Client: The target is a DUF4440 domain-containing protein from Bacteria, and the binder is a nanobody, with each chain numbered sequentially from its first residue.
Target sequence: MRPALALPLLLLATACATTQAPAPSTAPDTDALAREVAAAETAFARSMAERDFETFASHIADDAIFQPGPATLRGKPAILAAWSKYFEGPEAPFSWKPETVVVLDSGQLAQSKGPVFNPAGEPILEFRSTWRREADGEWKVVFDDGTCLCPRGG
Starting nanobody, the first template: QVQLVESGGGLVQAGGSLRLSCAVSGRTSSIKNVGWFRQAPGKEREFVATILWSVNFPLYADSVKGRFTISRDTAKNMVFLQMNSLKIEDTALYYCAVSLRSGIRRARRAEEYDYWGQGTQVTVSS

In silico complex, binder last:
């Protein structure tokens, strides 16, 4: 006498394992975009070191807001008016570099932060910049500020 | 390869206004600055105002800041100098000039400008 009912349930386990093919990724590669923003921030900082006001200005969005302490500078014209003085002399009054860059999952906004150095190479501030990806794929800074690395209250 | 055509000079009473115009033609992709200089009799040519072309950013001499406004019409490659609250010491031959070299410090120096207009006389009377 043969039992004819040995294997009805094995087929279900195999079908579940094969349906999990990864969907094609349309999400931005945020690690690659973070490297792009780090490069943009570095070029932005280099323009100050090289006394290149026009390249400095090219990194700033038309609608940007800078908050260098208690002041608020709304729009590229106001920012450039306030920053142009830093390009008058042969030496940059400060320098900076990005240490941390994070990009939104959308790939449309990024934040960079890092140290700001005085001419003696001492860190005096932490800058924070928000970068927006423009329609042409270029990154422009849309927010910028800094936090003192000094002792509390001074 | 850049040509400059100036207009708008004349005689005006102190406290009055004039608007100078400069039409810029030729290779506009090479232009870095378009500005105004002036020369009074017996004096060196001095900086008045300029626009950093790629960023549309104006620079002014301290003597004219708040009284003069430089602007541009990007569609027509024209530059304007609106001169308000004119003083007798503003009397000079005003030149439009183009520089092919960038740099905020270079933009203030007459020797850094490569093309010059013929000049237009501004005379401010008491």
């Amino acid at each position: 006498m043969r039992p004819a009912l040995a294997l009805p349930l094995l087929l279900l386990a195999t079908a579940c394992a094969t349906t999990q093919a990864p969907a094609p990724s349309t999400a931005p590669d945020t690690d690659a975009l973070a490297r792009e923003v780090a490069a943009a921030e570095t070029a932005f900082a280099r323009s100050m070191a090289e006394r290149d006001f026009e390249t400095f200005a090219s990194h700033i969005a038309d609608d940007a807001i800078f908050q260098p302490g208690p002041a608020t500078l709304r729009g590229k014209p106001a920012i450039l008016a306030a920053w142009s003085k830093y390009f008058e002399g042969p030496e940059a009054p400060f320098s900076w570099k990005p240490e941390t860059v994070v990009v939104l999952d959308s790939g449309q906004l990024a934040q960079s932060k890092g140290p700001v150095f005085n001419p003696a190479g001492e860190p005096i501030l932490e800058f924070r910049s928000t970068w927006r990806r423009e329609a042409d794929g270029e990154w422009k800074v849309v927010f910028d500020d800094g936090t003192c690395l000094c002792p509390r209250g001074g | 390869q850049v040509q400059l055509v100036e207009s708008g000079g004349g005689l005006v009473q102190a406290g009055g206004s004039l608007r100078l115009s400069c039409a810029v033609s030729g290779r506009t992709s090479s232009i870095k600055n378009v500005g105004w200089f002036r020369q009074a009799p017996g004096k060196e040519r001095e900086f008045v105002a300029t626009i950093l072309w790629s960023v549309n950013f104006p620079l002014y001499a301290d003597s004219v800041k708040g009284r003069f406004t430089i602007s541009r019409d990007t569609a027509k490659n024209m530059v304007f100098l609106q001169m308000n609250s004119l003083k007798i010491e503003d009397t000079a031959l005003y030149y439009c000039a183009v520089s092919l070299r960038s740099g905020i410090r270079r933009a203030r120096r007459a020797e850094e400008y490569d093309y010059w207009g013929q000049g237009t006389q501004v005379t401010v009377s008491s």
The structures here are computed, and every effect on binding likewise comes from a structure prediction model, not from a laboratory test. The first mutant has phenylalanine in place of Ser29, in CDR1. What does that do?

Consultant: Ser29 has no steady contact with the target. The change is predicted to be harmless, with no real gain either, so the template stays as it is. Phe29 finds no steady contact of its own, which probably explains why a much larger, aromatic side chain matters so little here.

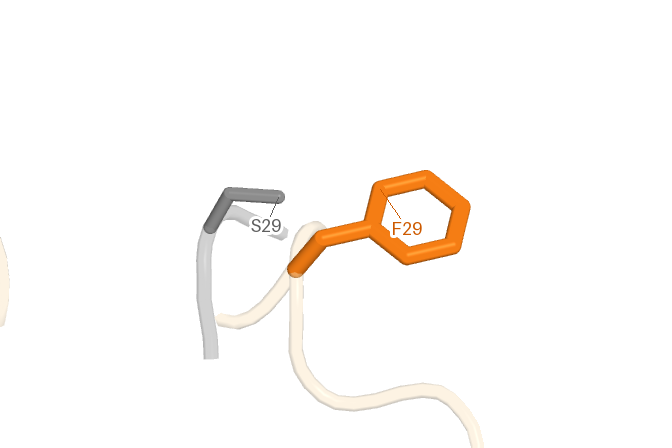
Close-up of phenylalanine in place of Ser29, with the old side chain in gray and the new one in orange; no target residue is close enough to be drawn in blue. Dashes in these pictures mark polar contacts in a single prediction; the text goes by what most predictions agree on, which may be fewer bonds.

Client: Next, in CDR3, tyrosine in place of Arg105. What does the arginine do, and does tyrosine suit the spot?

Consultant: Arg105 lies against the target's Glu88 and Pro90. Swapping it is expected to leave affinity about the same, and the template is kept. Tyr105 still covers Glu88 and Pro90 and also reaches the target's Arg51 and Gly89. A plausible reading is that the aromatic ring's wider contact offsets the loss of a positive charge beside Glu88.

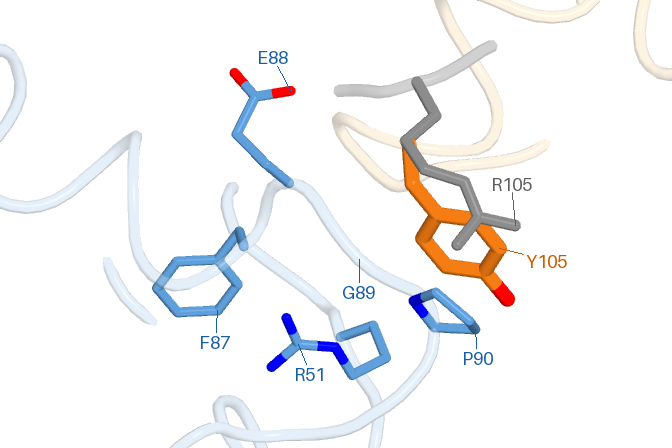
Close-up of tyrosine in place of Arg105, with target residues Arg51, Phe87, Glu88, Gly89 and Pro90.

Client: Now a double mutant: tyrosine in place of Arg105 again, plus leucine in place of Arg108. What is at stake?

Consultant: Arg105 has the contacts just described, and Arg108 forms a salt bridge with the target's Glu88. The pair is predicted to bind more weakly than the template, which therefore stays. Tyr105 sits as it does in the single mutant, while Leu108 rests against Glu88 without a charge to pair with it. Since the tyrosine alone is harmless on this template, the likely culprit is the lost salt bridge.

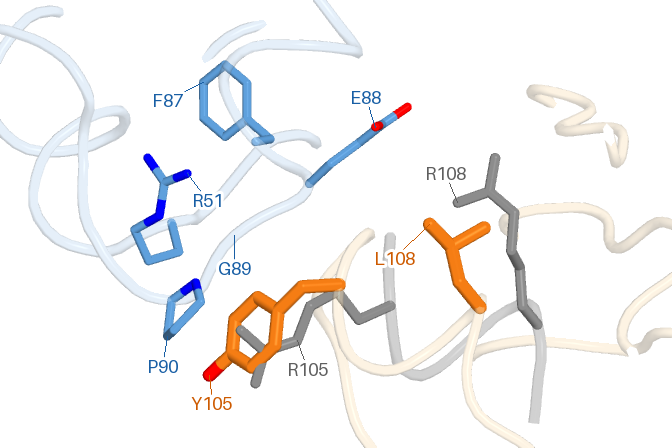
Close-up of tyrosine in place of Arg105 and leucine in place of Arg108, with target residues Arg51, Phe87, Glu88, Gly89 and Pro90.

Client: Turning to CDR2, the mutant has glycine in place of Leu52 and isoleucine in place of Ser54. How does the interface respond?

Consultant: Leu52 nestles against the target's Phe53, and Ser54 only grazes the target's Glu54. With both changes the modelled interface deteriorates badly, and the template is retained. Neither new residue is placed with any confidence, so there are no new contacts to read. Glycine has no side chain to offer Phe53, which may contribute, but the two changes can't be separated.

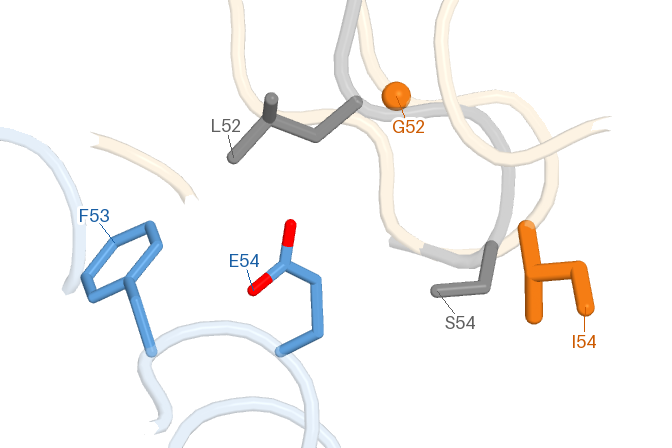
Close-up of glycine in place of Leu52 and isoleucine in place of Ser54, laid onto the earlier design's pose, with target residues Phe53 and Glu54.

Client: And isoleucine in place of Leu52, on its own?

Consultant: The starting point is the same: Leu52 against the target's Phe53. This change is predicted to be neutral, so leucine stays in the template. Ile52 keeps the contact with Phe53 and adds one with Glu54. The two side chains are similar in size and equally greasy, which probably makes them interchangeable here.

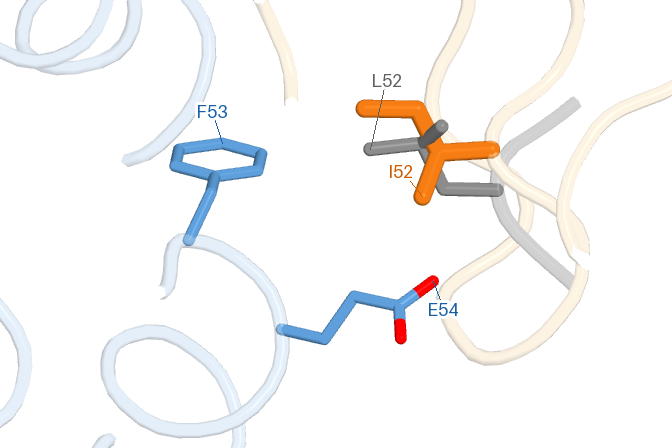
Close-up of isoleucine in place of Leu52, with target residues Phe53 and Glu54.

Client: Back to CDR3 for aspartate in place of Gly103 together with valine in place of Ile104. What do those two residues contribute?

Consultant: Gly103 comes only just within reach of the target's Glu54, whereas Ile104 is buried against Phe53, Ser84 and Phe87. The mutant is expected to have sharply reduced affinity, and the template is unchanged. The model gives neither new residue a trustworthy position. Aspartate would bring a negative charge near Glu54, and valine is smaller than isoleucine; either could hurt, and this mutant doesn't say which does.

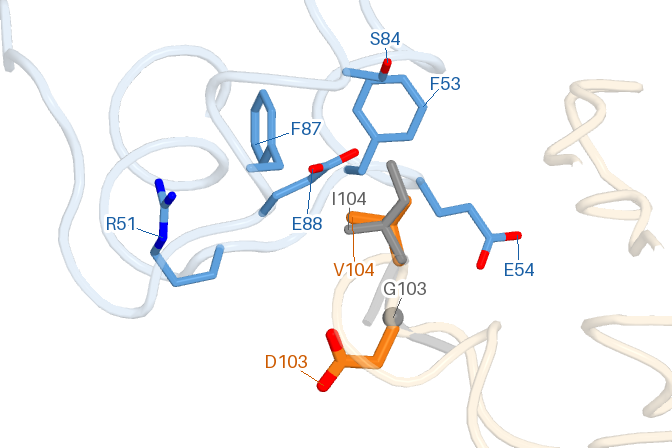
Close-up of aspartate in place of Gly103 and valine in place of Ile104, with target residues Arg51, Phe53, Glu54, Ser84, Phe87 and Glu88.

Client: The next mutant has serine in place of Asn33, in CDR1, and asparagine in place of Ser102, in CDR3. Do those positions matter?

Consultant: In the template, Asn33 and Ser102 each make only marginal contact with the target's Glu54. Together the changes are predicted to be helpful, so both Ser33 and Asn102 enter the template. Asn102 hydrogen-bonds to the target's Asp52 and lies against Asp52 and Glu54, while Ser33 has no steady contact. The polar amide of asparagine is a likely source of the gain, though the pair isn't tested separately.

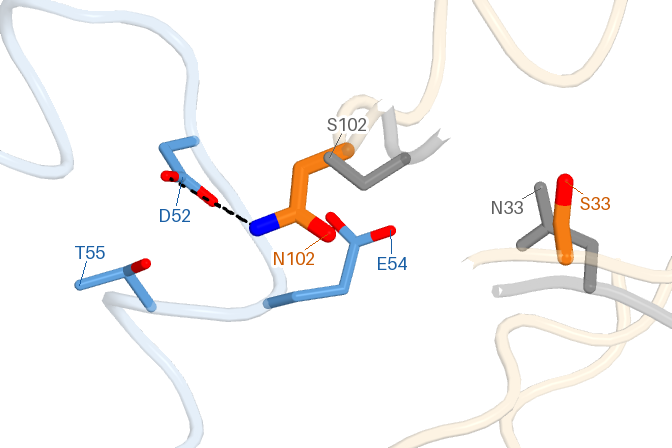
Close-up of serine in place of Asn33 and asparagine in place of Ser102, with target residues Asp52, Glu54 and Thr55.

Client: On that new template, try tyrosine in place of Arg105 once more. Is the answer the same?

Consultant: Arg105 now hydrogen-bonds through its side chain to the backbone of Glu88, and touches Glu88, Gly89 and Pro90. This time the change is expected to enhance affinity, and Tyr105 is carried forward. It covers the same three residues, with a backbone-to-backbone hydrogen bond to Phe87. Elsewhere, the binder's Val55 gains contact with Glu54, Ile104 with Glu88, and the side chain of Arg106 hydrogen-bonds to the backbone of Glu50. The aromatic ring seems to suit this surface, but its benefit apparently depends on the surrounding template.

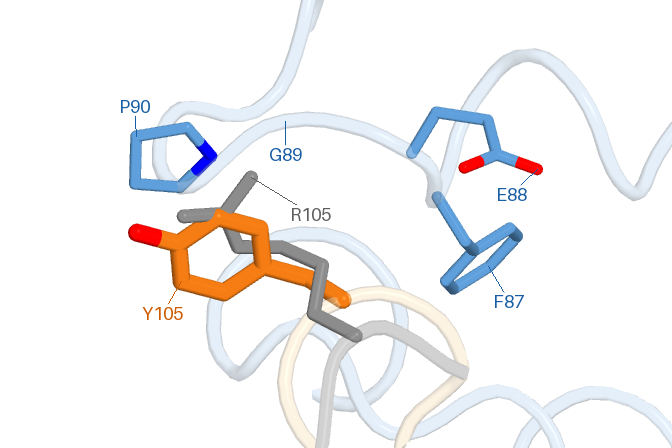
Close-up of tyrosine in place of Arg105 on the updated template, with target residues Phe87, Glu88, Gly89 and Pro90.

Client: What about serine in place of Gly103, a small change by itself?

Consultant: Gly103 now makes a hydrogen bond from its backbone to the target's Glu54. The mutant is predicted to bind far more weakly, so glycine remains. Ser103 has no steady contact, and losses spread: Leu52 leaves Glu54, Asn102 leaves Asp52, and Arg106 loses its hydrogen bond to Glu50. Perhaps even a small side chain is too much at this spot.

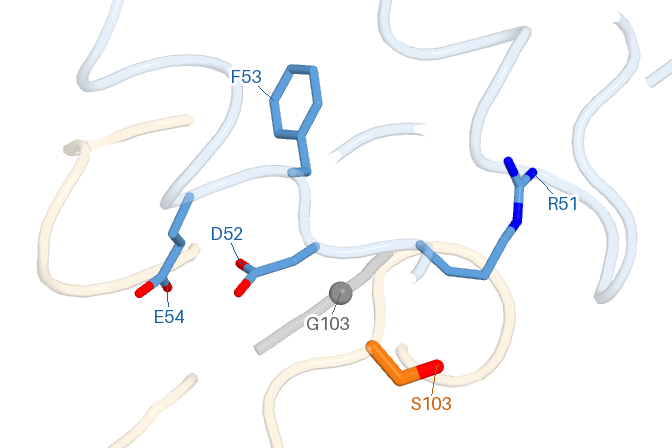
Close-up of serine in place of Gly103, with target residues Arg51, Asp52, Phe53 and Glu54.

Client: Consider valine in place of Phe57, in CDR2, combined with phenylalanine in place of Tyr105.

Consultant: Phe57 fills a greasy patch formed by the target's Phe53, Leu80 and Ala81, beside Ser84. Tyr105 holds the Phe87 to Pro90 stretch. With both replaced, the modelled interface deteriorates severely, and the template stands. Neither new residue has a reliable position. Valine is smaller and not aromatic, and phenylalanine lacks tyrosine's hydroxyl, but the blame can't be divided from this mutant alone.

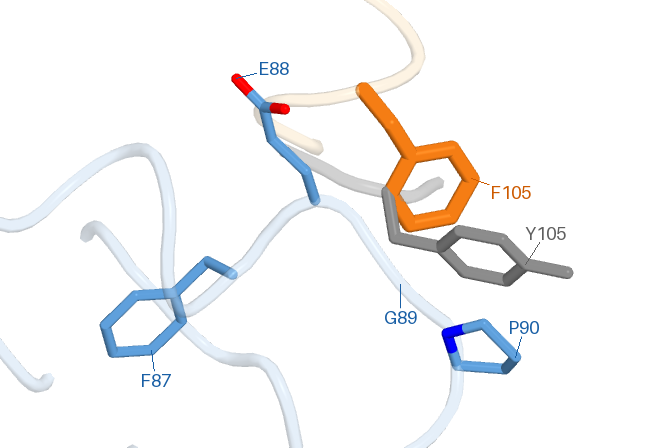
Close-up of phenylalanine in place of Tyr105, from the mutant that also has valine in place of Phe57, with target residues Phe87, Glu88, Gly89 and Pro90.

Client: In CDR1, glutamine in place of Lys32?

Consultant: Lys32 is at the margin, just brushing the target's Glu54. Even so, the change is predicted to be very harmful, and lysine is kept. Gln32 brushes Glu54 in the same way, so the contacts don't explain the result. Losing a positive charge near an acidic residue is one possible reason.

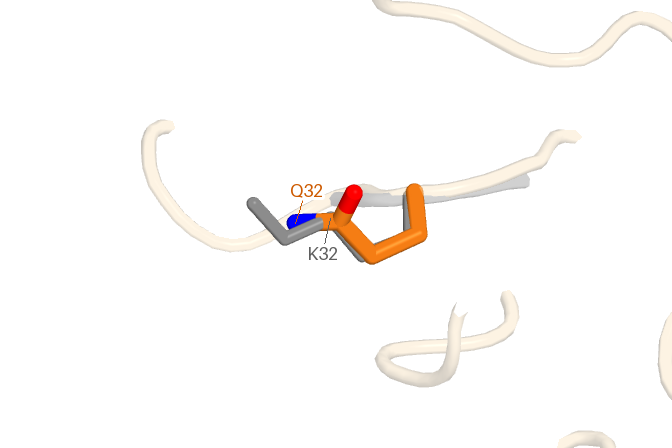
Close-up of glutamine in place of Lys32; no target residue is close enough to be drawn.

Client: Another pair in CDR3: leucine in place of Asn102 and phenylalanine in place of Tyr105.

Consultant: Asn102 has its hydrogen bond to Asp52 and its contact with Glu54; Tyr105 has its hold on Phe87 to Pro90. Affinity is expected to be greatly reduced, and neither change is taken up. Both new residues are modelled without confidence. Leucine can't replace the amide's hydrogen bond to Asp52, a plausible part of the problem, but the share due to each change remains open.

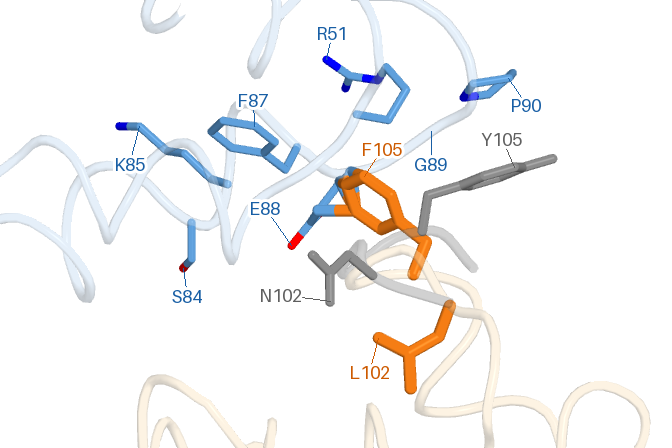
Close-up of leucine in place of Asn102 and phenylalanine in place of Tyr105, with target residues Arg51, Ser84, Lys85, Phe87, Glu88, Gly89 and Pro90.

Client: Then leucine in place of Trp53, in CDR2. Does the tryptophan touch anything?

Consultant: Nothing steady on the target. The mutant is nonetheless predicted to bind more tightly, and Leu53 joins the template. Leu53 makes no steady contact either; the one gain is at Arg106, whose side chain now also hydrogen-bonds to the backbone of the target's Arg51. Any benefit is presumably indirect, and the contacts don't show how it arises.

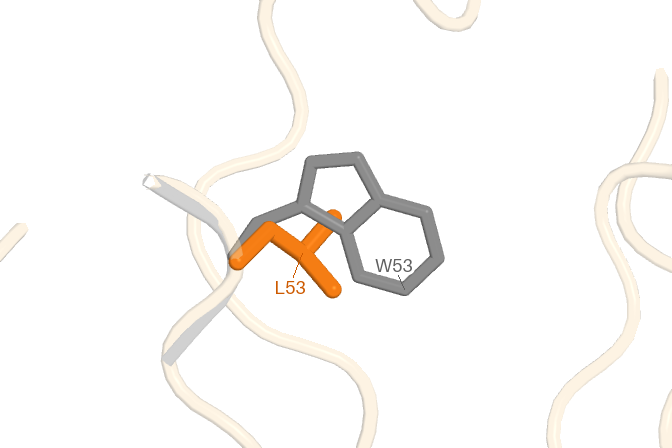
Close-up of leucine in place of Trp53; no target residue is close enough to be drawn.

Client: With that template, valine in place of Phe57 alone?

Consultant: Phe57 still sits against Phe53, Leu80, Ala81 and Ser84. Replacing it is expected to reduce affinity drastically, so it stays. Val57 has no steady contact, Val55 comes away from Leu80, and Arg108 loses its salt bridge with Glu88. Valine is probably too small to fill the aromatic ring's place.

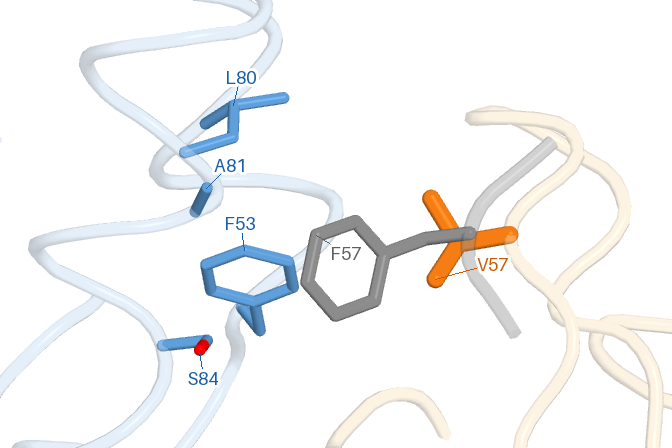
Close-up of valine in place of Phe57, with target residues Phe53, Leu80, Ala81 and Ser84.

Client: Now asparagine in place of Phe57, with serine in place of Asn102.

Consultant: That touches both the greasy patch under Phe57 and the hydrogen bond from Asn102 to Asp52. The pair is predicted to be strongly harmful, and the template is unaltered. Asn57 scarcely meets Phe53, and Ser102 keeps Glu54 but not Asp52. Leu52 also loses Phe53, and Arg108 its salt bridge. A polar side chain is a poor match for a greasy patch, though the serine may share the blame.

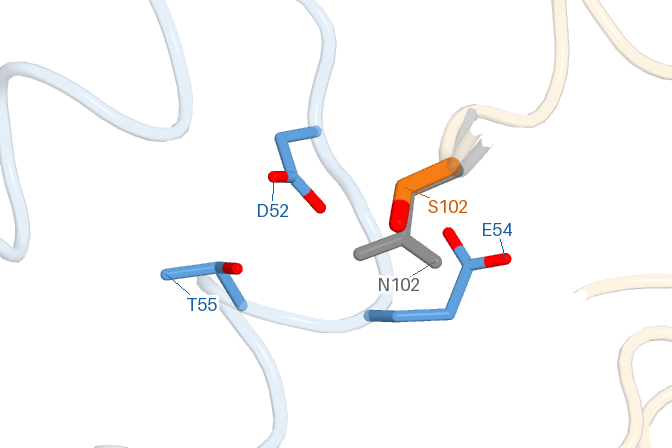
Close-up of serine in place of Asn102, from the mutant that also has asparagine in place of Phe57, with target residues Asp52, Glu54 and Thr55.

Client: And glycine in place of Asn102, with nothing else changed?

Consultant: Here Asn102 is tested by itself, with its contacts to Asp52 and Glu54. The modelled interface worsens dramatically, and asparagine is retained. Gly102 only skims Glu54, while Arg106 loses its hydrogen bond to Arg51 and Arg108 its salt bridge with Glu88. With no side chain, glycine can't supply the amide's hydrogen bond, the likeliest cause.

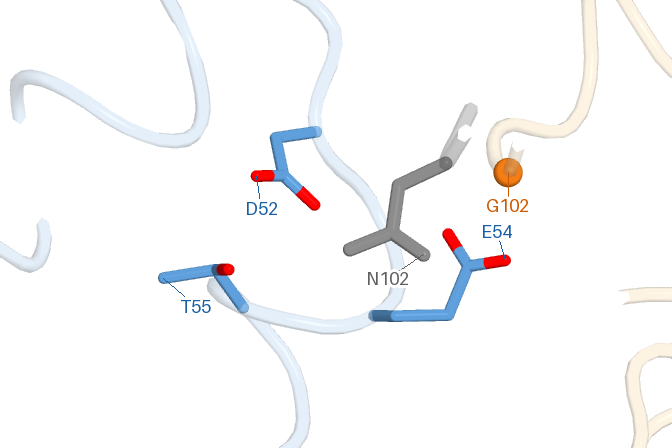
Close-up of glycine in place of Asn102, with target residues Asp52, Glu54 and Thr55.

Client: Phenylalanine in place of Gly103?

Consultant: Gly103 still has its backbone hydrogen bond to Glu54. The mutant is predicted to bind much more weakly, and glycine is kept. Phe103 lies on the target's Arg51, and Ser54 and Asn102 gain hydrogen bonds to Glu54, yet Leu52 loses Phe53 and Glu54, and Val55 loses Leu80. The bulky ring probably displaces the better-fitting CDR2 contacts.

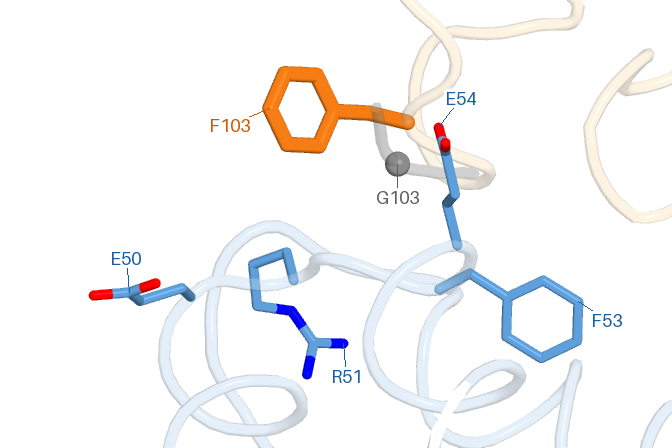
Close-up of phenylalanine in place of Gly103, with target residues Glu50, Arg51, Phe53 and Glu54.

Client: Finally, arginine in place of Ser54 and leucine in place of Phe57, both in CDR2.

Consultant: Ser54 just grazes Glu54, and Phe57 fills its usual patch. Affinity is expected to fall steeply, so neither change is adopted. Arg54 does form a salt bridge with Glu54, as does Lys32, and Leu57 keeps Phe53, Leu80 and Ala81 but not Ser84. Leu52 loses both its contacts, and Asn102 lets go of Asp52. The new charge pairs evidently don't compensate, perhaps partly because leucine lacks the aromatic ring.

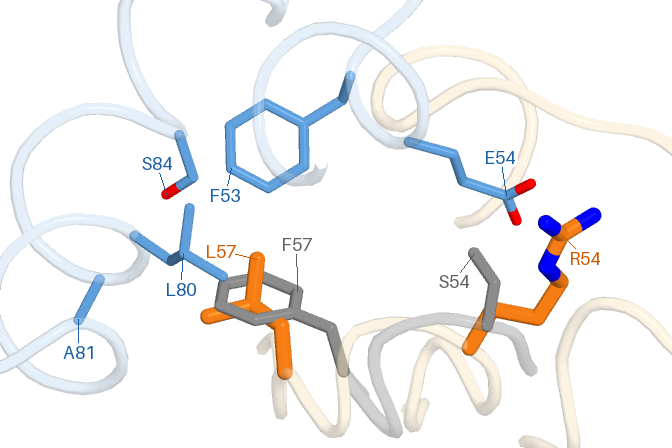
Close-up of arginine in place of Ser54 and leucine in place of Phe57, with target residues Phe53, Glu54, Leu80, Ala81 and Ser84.

Client: Which design is best overall, then?

Consultant: The template with Ser33, Leu53, Asn102 and Tyr105, predicted to bind far more tightly than the starting nanobody.
Best design: QVQLVESGGGLVQAGGSLRLSCAVSGRTSSIKSVGWFRQAPGKEREFVATILLSVNFPLYADSVKGRFTISRDTAKNMVFLQMNSLKIEDTALYYCAVSLRNGIYRARRAEEYDYWGQGTQVTVSS

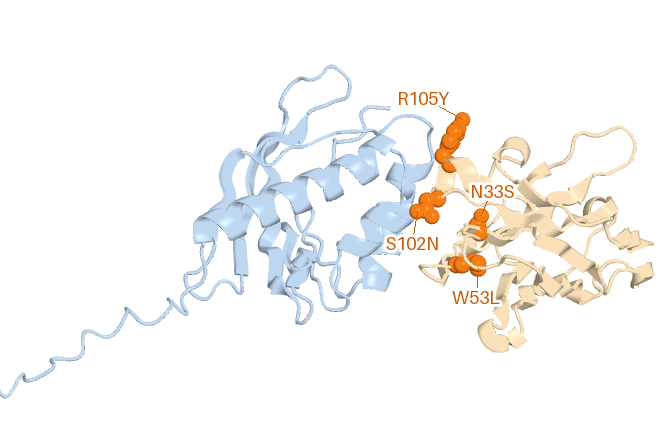
The whole final complex, with the target in pale blue, the binder in pale orange, and the side chains that differ from the start as orange spheres.

Client: What does this target want from a binder?

Consultant: The predictions favor a greasy CDR2 face and a CDR3 that mixes polar, aromatic and positively charged contacts. At 57, keep phenylalanine against Phe53, Leu80 and Ala81: valine alone fails, and asparagine and leucine fail in pairs. At 52, leucine or isoleucine serves against Phe53; glycine appears only in a failed pair.

In CDR3, asparagine at 102 suits Asp52 and Glu54, and glycine there is costly. Position 103 should stay glycine, since both serine and phenylalanine are harmful alone. Ile104 fills the space by Phe53, Ser84 and Phe87, but its replacement is tried only alongside a change at 103. Tyrosine at 105 suits the Glu88 to Pro90 surface, with a benefit that depends on the template; phenylalanine there is never tested alone. Arginine at 108 is favored for its salt bridge with Glu88, and Arg106, never varied, reaches the backbone of Glu50 and Arg51.

Away from the main contacts, lysine at 32 and leucine at 53 are favored for reasons the contacts don't show, while position 29 looks tolerant. What to avoid is shrinking or polarizing residue 57, adding a side chain at 103, stripping the amide from 102, or trusting a new salt bridge at 54 to make up for losses elsewhere.